# Shaping a Minibinder Interface on an Hpt Domain

The starting design was a helical minibinder of 69 residues, set against an Hpt domain-containing protein from Sinirhodobacter.

Target: MPAPSFSGPMPAQLAKALADAREQFIRRLVPQIVEIERLQAALDEPGQLAGAIGRLAAIIHKISGVAATVGFPDLGAQAAALDLQLQRLLRTPRPRVPTGLSAMLERLMDLMEDAAFDG

Starting binder: MELWEEYLEKLEEAKEEGDEEKVIEILEEFIEEFKKLPNPSEEDYFIYRAILIIAVADYPDLYDYLFEV

This is the structural model for those sequences.
Amino acid sequence: MPAPSFSGPMPAQLAKALADAREQFIRRLVPQIVEIERLQAALDEPGQLAGAIGRLAAIIHKISGVAATVGFPDLGAQAAALDLQLQRLLRTPRPRVPTGLSAMLERLMDLMEDAAFDG
Amino acid sequence: MELWEEYLEKLEEAKEEGDEEKVIEILEEFIEEFKKLPNPSEEDYFIYRAILIIAVADYPDLYDYLFEV
């Protein structure tokens, strides 16, 4: 969605700087996939649930803030949907993992892989 | 020179120097200047967000600024 809000082409110096930010975002994706996989497994561990939710929320919140602007709108949309659910869970005193959260995380990681290899 | 161009230039210089405290100073100034705009356009919001992202790209501890809108 965010690609061009401009009435004309994006200024060259802004485009260059944003391309550099895109490269930094891409470099973080593979380590983040590894961490998300670990946290997904931790959702099933007794006593680890709240911590895993918090750490997932932190990672995914950051992705949701950046991805669309640096040219990954589908990744950004998936991250925002997950972030909304994770933020809701953080406000819940005894959270339960919703049915389908794991599938949403797997789709997120697929989109992250696509960005890392196609980006 | 457009206002955002001035801030981008300052940010790039501070980042090249590795001066995180200077990046914070420039960011906070930029946020305050953006708040003064009457009726920002969609383009203004995109540029605002882009500048924030460019600023914090190398500084994970600063990511909270992305949500200062």

All structures and effects here were computed, not measured, with each verdict resting on a model's rating of the predicted interface. Target residues are always labelled as such; all others belong to the binder.

Binder helix 3 supplied most of the interface. E43, F46 and I47 gathered around target F6, in a loop near the N-terminus, while A50, I53, I54 and A57 lay across a nonpolar helical surface formed by target A17, L18, A21, V66 and T69. On one flank, W4 and L8 of helix 1 covered target L14. On the other, Y63, L66 and F67 of helix 4 met target H61, K62 and G65.

Each candidate was made from the best design so far, called the parent.

## 1. E43Q, I47V, I53K, D58E

In the parent, E43 and I47 touched target F6, I53 rested on target V66 and T69, and the loop residue D58 grazed target Q24. The candidate was far less likely to bind, by the model, and was dropped. No reliable pose emerged. One plausible cause was I53K, since burying a charge against a nonpolar surface is costly.

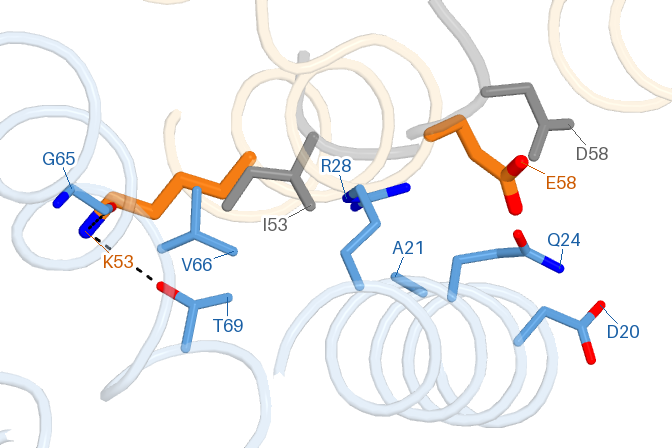
I53K and D58E near target Q24, V66 and T69, with old side chains gray, new ones orange and target residues blue. In every panel, a dashed line is a polar contact in that particular model; some don't hold up in repeat predictions, and the text doesn't count them.

## 2. E43V, R49L, A50S, F67E

E43 lay against target F6, A50 against target L18, and F67 against target H61 and G65. R49 hydrogen-bonded to the backbone of target G65. These mutations were predicted to impair binding.

V43 added target P4 and S50 kept its contact, but L49 lost the hydrogen bond, and E67 exchanged ring packing for a hydrogen bond to target H61. The losses around target G65 probably outweighed the gains.

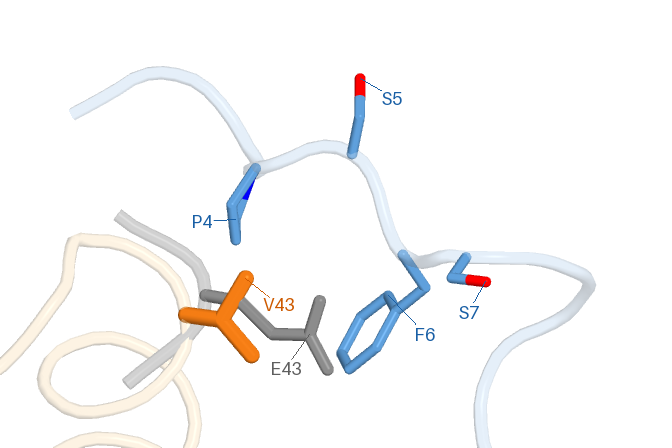
E43V beside target P4 and F6.

## 3. L8Y, E42L, I54V, A57Y

L8 touched target Q13, L14 and A17, and I54 touched target A17 and L18. A57 sat on target A21, its backbone bonded to target R28, while E42 had no steady partner. The predicted effect was strongly negative.

Y57 reached target Q24, F25, R28 and V66, but the binder shifted and E43 left target F6. Tyrosine may have been too bulky for the space that alanine had occupied.

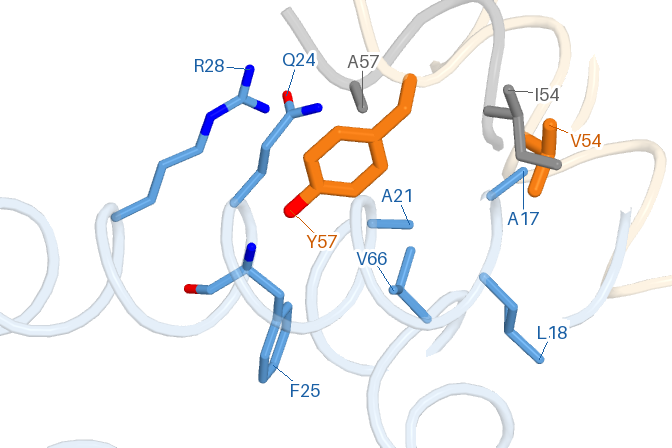
A57Y and I54V among target A17, L18, F25 and R28.

## 4. I53V, A57V, Y63A, F67H

I53 covered target V66 and T69, and A57 covered target A21. Y63 bonded to target R28 and leaned on target K62, while F67 lay over target H61 and G65. Expected affinity was essentially unchanged, so the parent stayed.

V53 kept its partners and V57 extended to target Q24 and F25. A63 lost the tyrosine's hydrogen bond, and H67 bonded to target H61 but left target G65. Gains and losses may have cancelled.

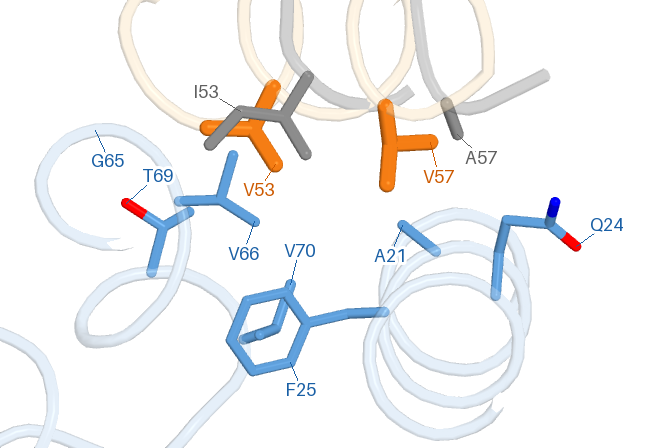
I53V and A57V facing target A21, F25, V66 and T69.

## 5. F46V, R49H, I54M, P60Y

F46 spanned target F6, M10, L18 and T69, and R49 bonded to target G65. I54 touched target A17 and L18, and P60 brushed target K62. The set was predicted to be very harmful.

Although Y60 gained a hydrogen bond to target Q32, V46 reached only target P4 and F6, H49 lost the backbone bond, and M54 left target L18. Thinner packing around that leucine was a likely cost.

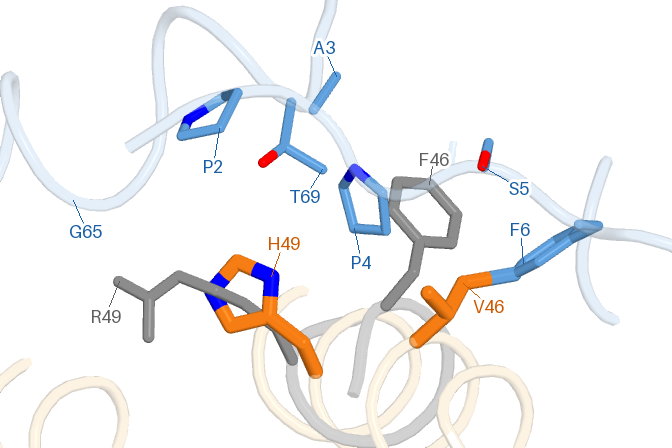
F46V and R49H near target P4, F6, G65 and T69.

## 6. Y63H, F67S

Both mutations fell in helix 4, where Y63 engaged target R28 and K62, and F67 covered target H61 and G65. Together they were expected to reduce affinity. H63 kept only target K62, and S67 offered just a hydrogen bond to target H61. The smaller side chains apparently gave up too much contact on this flank.

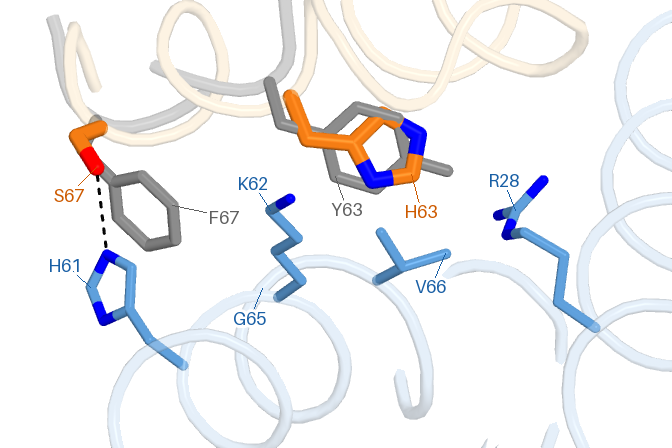
Y63H and F67S opposite target R28, H61, K62 and G65.

## 7. I53V, A57V, P60D, Y63V

I53 sat on target V66 and T69, and A57 on target A21. P60 scarcely reached target K62, while Y63 contacted target R28 and K62. This combination was predicted to improve binding greatly, and it became the parent.

D60 formed salt bridges with target R28 and K62. V57 bonded to both through its backbone and filled the space by target A21, Q24 and F25. V53 kept its packing and V63 stayed against target K62. Elsewhere, E12 now lay near the like charge of target D20.

Candidate 4 had shared I53V and A57V without a gain, which pointed to the acid between two basic residues as a likely source of the benefit. Positions 63 and 67 also differed, however, so D60 could not take sole credit.

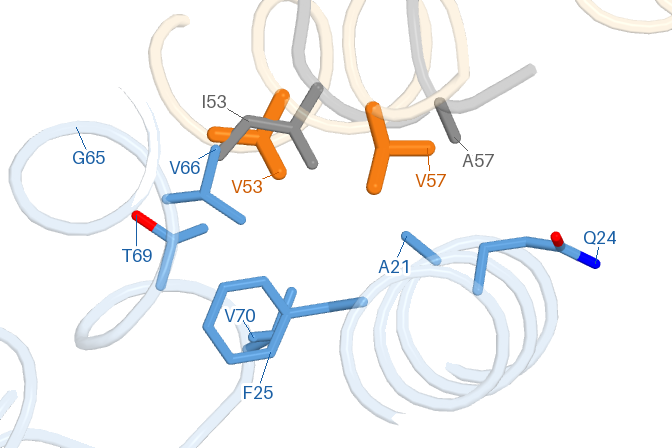
A57V and I53V against target A21, Q24, F25, V66 and T69.

## 8. I51Y, V53N

I51 only skimmed target L14, whereas V53 rested on target V66 and T69. A steep fall in affinity was predicted, and the model could not place the binder with confidence. Asparagine's amide may have lacked partners on this largely nonpolar patch, though the added bulk of Y51 could also have interfered.

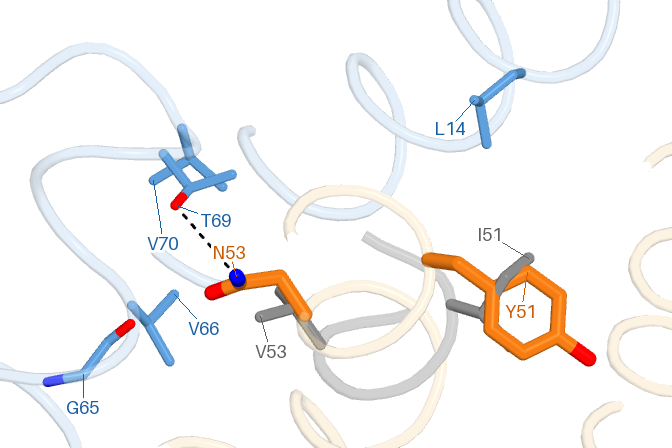
V53N and I51Y near target L14, V66 and T69.

## 9. E42H, F46W, V53L, F67E

E42 grazed target P4, and F46 nestled among target P4, F6, M10 and L18. V53 met target V66 and T69, and F67 met target H61 and G65. By the model, this candidate was much less likely to bind.

W46 spread along the target's N-terminus and L53 reached target V70, yet R49 lost its bond to target G65, and E67 retained only a hydrogen bond to target H61. The larger residues may have disturbed the fit while the loss of F67 weakened the flank.

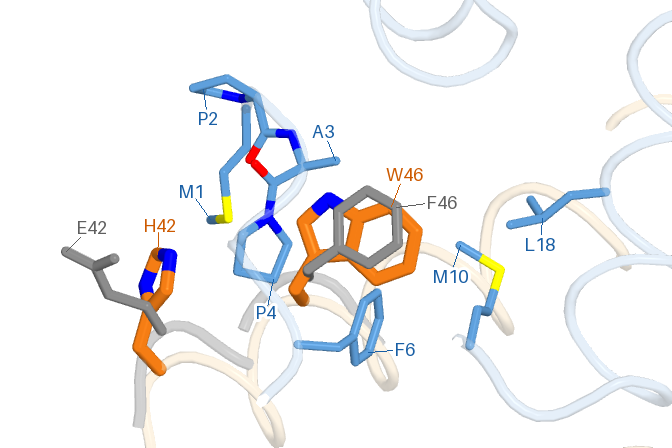
F46W and E42H beside target P2, P4, F6 and M10.

## 10. E42R, V53T

E42 lay at the rim near target P4, and V53 sat centrally on target V66 and T69. The pair was predicted to be harmless, but brought no gain and was not kept. R42 stayed peripheral, and T53 preserved valine's contacts. Threonine shares valine's branched shape, which probably explained why some polarity was tolerated here.

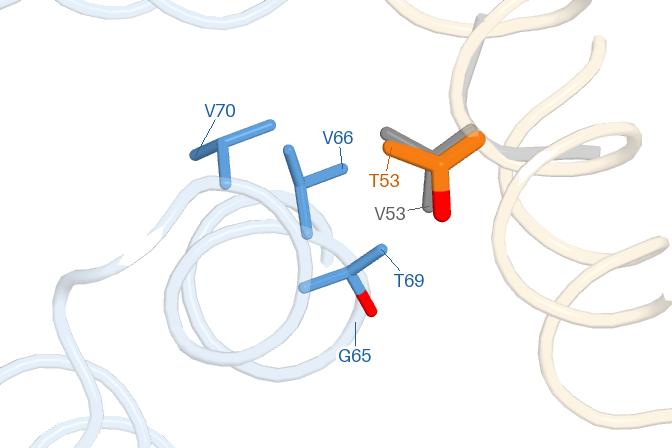
V53T facing target V66 and T69.

## 11. W4F, E5T, V53W, F67E

W4 covered target P11 and L14, and E5 brushed target Q13. V53 lay on target V66 and T69, and F67 on target H61 and G65. The predicted effect was severely negative, leaving no trustworthy pose to inspect. Tryptophan plausibly overfilled position 53, while both flanks gave up aromatic surface.

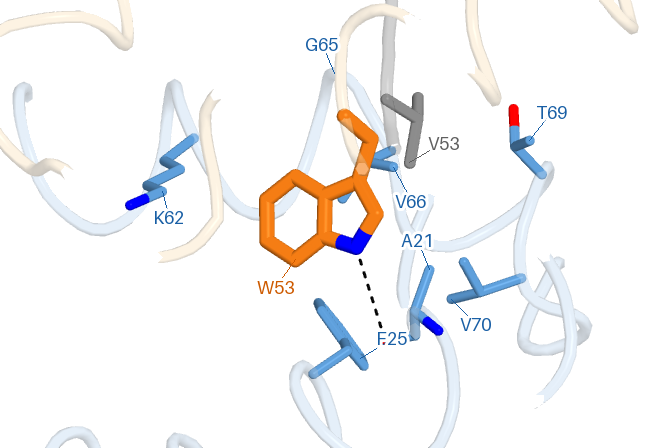
V53W among target F25, V66, T69 and V70.

## 12. A50V, D58F

A50 pointed at target L18, and D58 lightly touched target Q24, R28 and K62. The mutations were expected to lower affinity.

V50 added target L14 and F58 settled on target Q24, but I54 lost target L18. Valine may have crowded the helices apart, and removing an acid near two basic target residues may also have cost something.

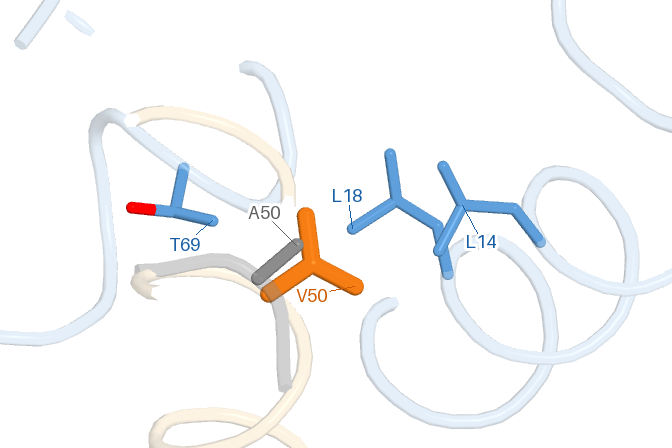
A50V beside target L14, L18 and T69.

## 13. E12L, I31V

E12, in helix 1, sat close to the negatively charged target D20. I31, in helix 2, made no lasting contact with the target. The pair was predicted to be helpful, and both mutations passed into the new parent.

L12 took over target A17 from L8. E43 gained a hydrogen bond to the backbone of target S7, and I47 reached target L14. Replacing charge repulsion with nonpolar contact was the likeliest explanation, although an indirect contribution from V31 remained possible.

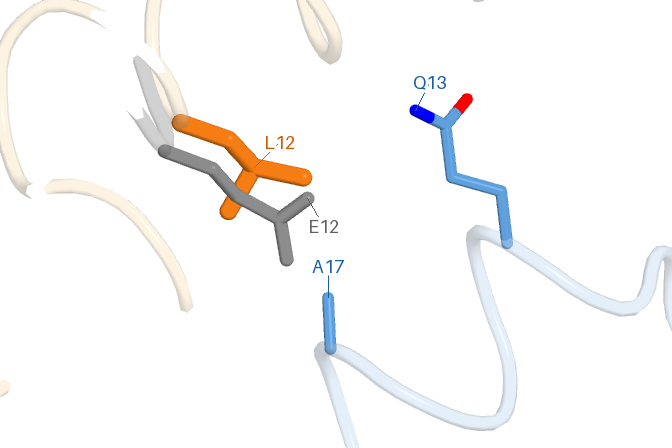
E12L next to target Q13 and A17.

## 14. E42P, D60E, V63Y, F67Y

E42 skimmed target P4, D60 bridged target R28 and K62, V63 touched target K62, and F67 covered target H61 and G65. Binding was predicted to be badly impaired.

E60 kept the salt bridges and both tyrosines made new hydrogen bonds, but the bonds from V57 to target K62 and from D64 to target H61 disappeared. Longer side chains may have unseated helix 4, and proline could have altered helix 3.

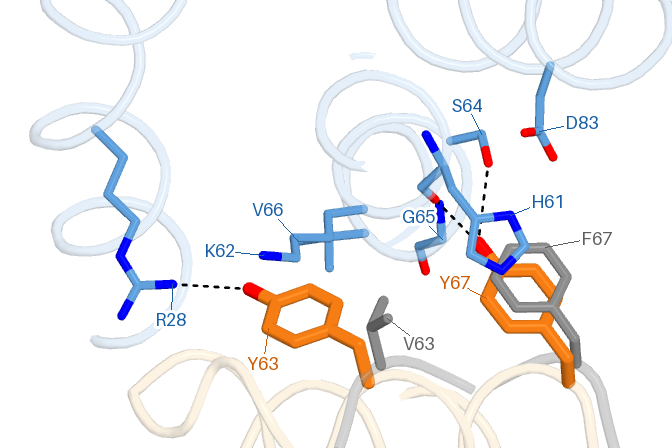
F67Y and V63Y opposite target R28, H61, K62, S64 and G65.

## 15. E9T, I47L, V53Q, V63Y

E9 hardly reached target Q13, and I47 lay on target F6 and L14. V53 touched target V66 and T69, and V63 touched target K62. The model rated this candidate far less likely to bind and found no dependable arrangement. Glutamine at 53 was a reasonable suspect, echoing the lysine and asparagine candidates, but none of those mutations had been tested alone.

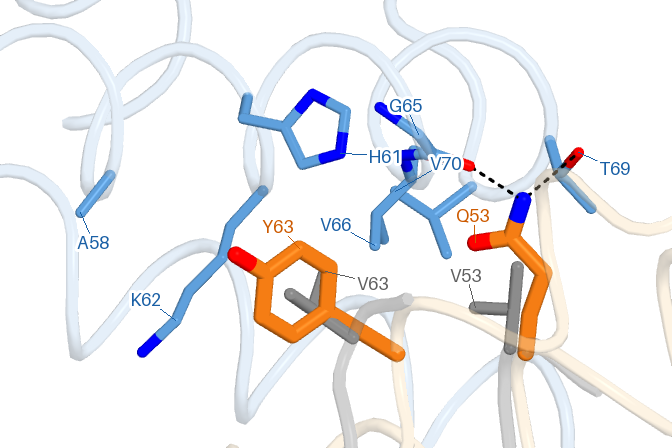
V53Q and V63Y near target K62, V66 and T69.

## 16. L12I, Y45Q

L12 rested on target A17, while Y45 in helix 3 had no regular target partner. The predicted effect was negative.

I12 only grazed target Q13 and A17, E43 lost its backbone bond with target S7, and I47 left target L14. Isoleucine's earlier branch may have shortened its reach, or Y45 may have supported the binder's own fold.

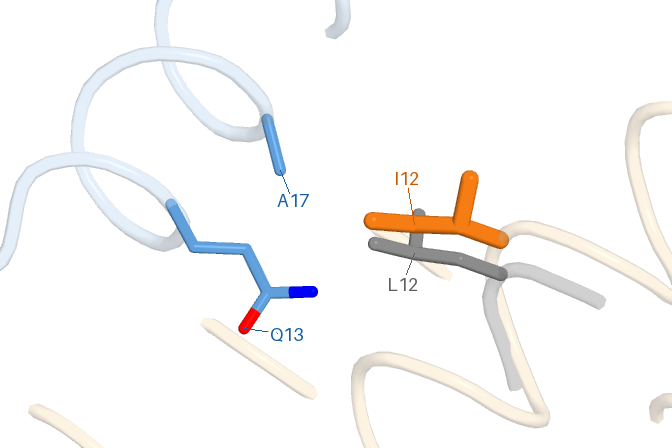
L12I beside target Q13 and A17.

## 17. E43D, I47V

E43 leaned on target F6 and hydrogen-bonded to target S7, while I47 spanned target F6 and L14. Trimming a carbon from each was predicted to be harmful. D43 kept the hydrogen bonds, but V47 no longer reached target L14, making lost nonpolar contact the more evident explanation.

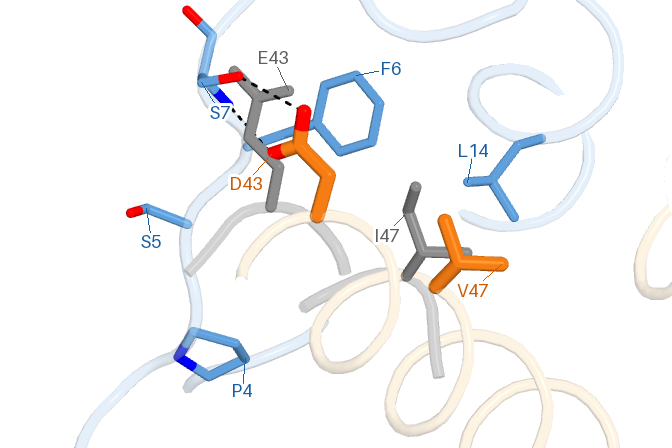
E43D and I47V near target F6, S7 and L14.

## 18. E42W, F67Y

E42 brushed target P4, and F67 lay across target H61 and G65. These mutations were expected to reduce affinity, so the parent was retained.

W42 found no steady partner. Y67 bonded to the backbones of target H61 and G65 but stopped packing against the glycine, and I47 left target L14. The flat surface at a glycine may suit a plain ring better than one bearing a hydroxyl.

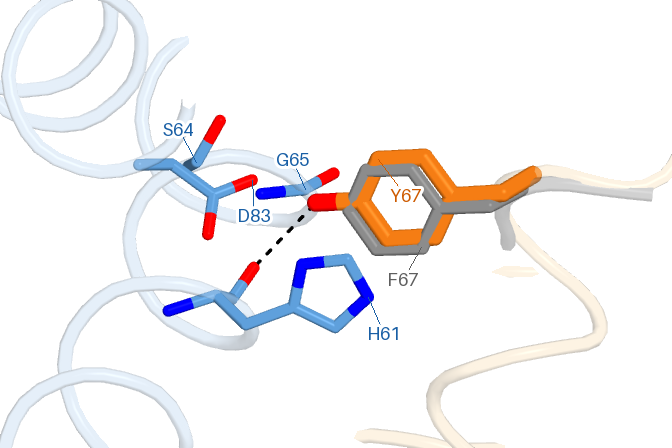
F67Y facing target H61, S64 and G65.

## The final design and what the target wants

Candidate 13 was the best overall and, by the model, far more likely to bind than the start. It carried E12L, I31V, I53V, A57V, P60D and Y63V, and its interface was predicted with confidence.

Final binder: MELWEEYLEKLLEAKEEGDEEKVIEILEEFVEEFKKLPNPSEEDYFIYRAILVIAVVDYDDLVDYLFEV

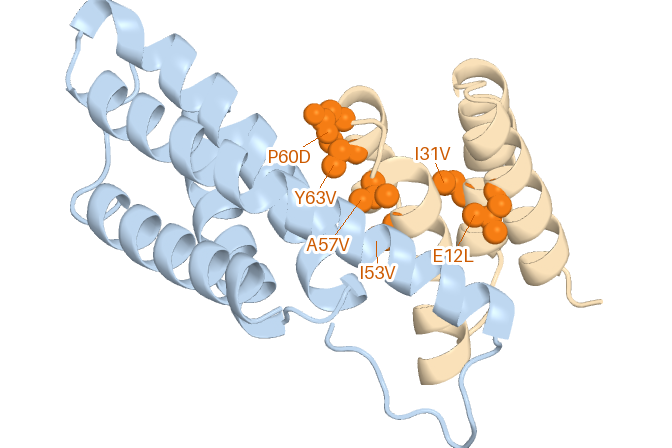
The final complex, with the target pale blue, the binder pale orange and side chains that differ from the start as orange spheres.

Because mutations always came in groups, preferences at single positions remained inferences. The predictions favored a closely fitted nonpolar face on helix 3: F46 and I47 around target F6, a small A50 and an I54 at target L18, and a modest V57 by target A21 and F25. At position 53 they favored a compact side chain branched at the beta carbon, such as valine, isoleucine or threonine. Every candidate with lysine, asparagine, glutamine, leucine or tryptophan there fared far worse.

Around that core, the predictions favored a short acid at 60 between target R28 and K62, a small nonpolar residue at 63 alongside it, and phenylalanine at 67 over target H61 and G65. They also favored leucine over an acid at 12, near target A17 and D20, with W4 and L8 left covering target L14, and with E43 and R49 bonded to target S7 and G65, respectively. They disfavored aromatic bulk at 57, shorter side chains at 46 or 47, and new hydrogen bonds gained at the expense of existing packing.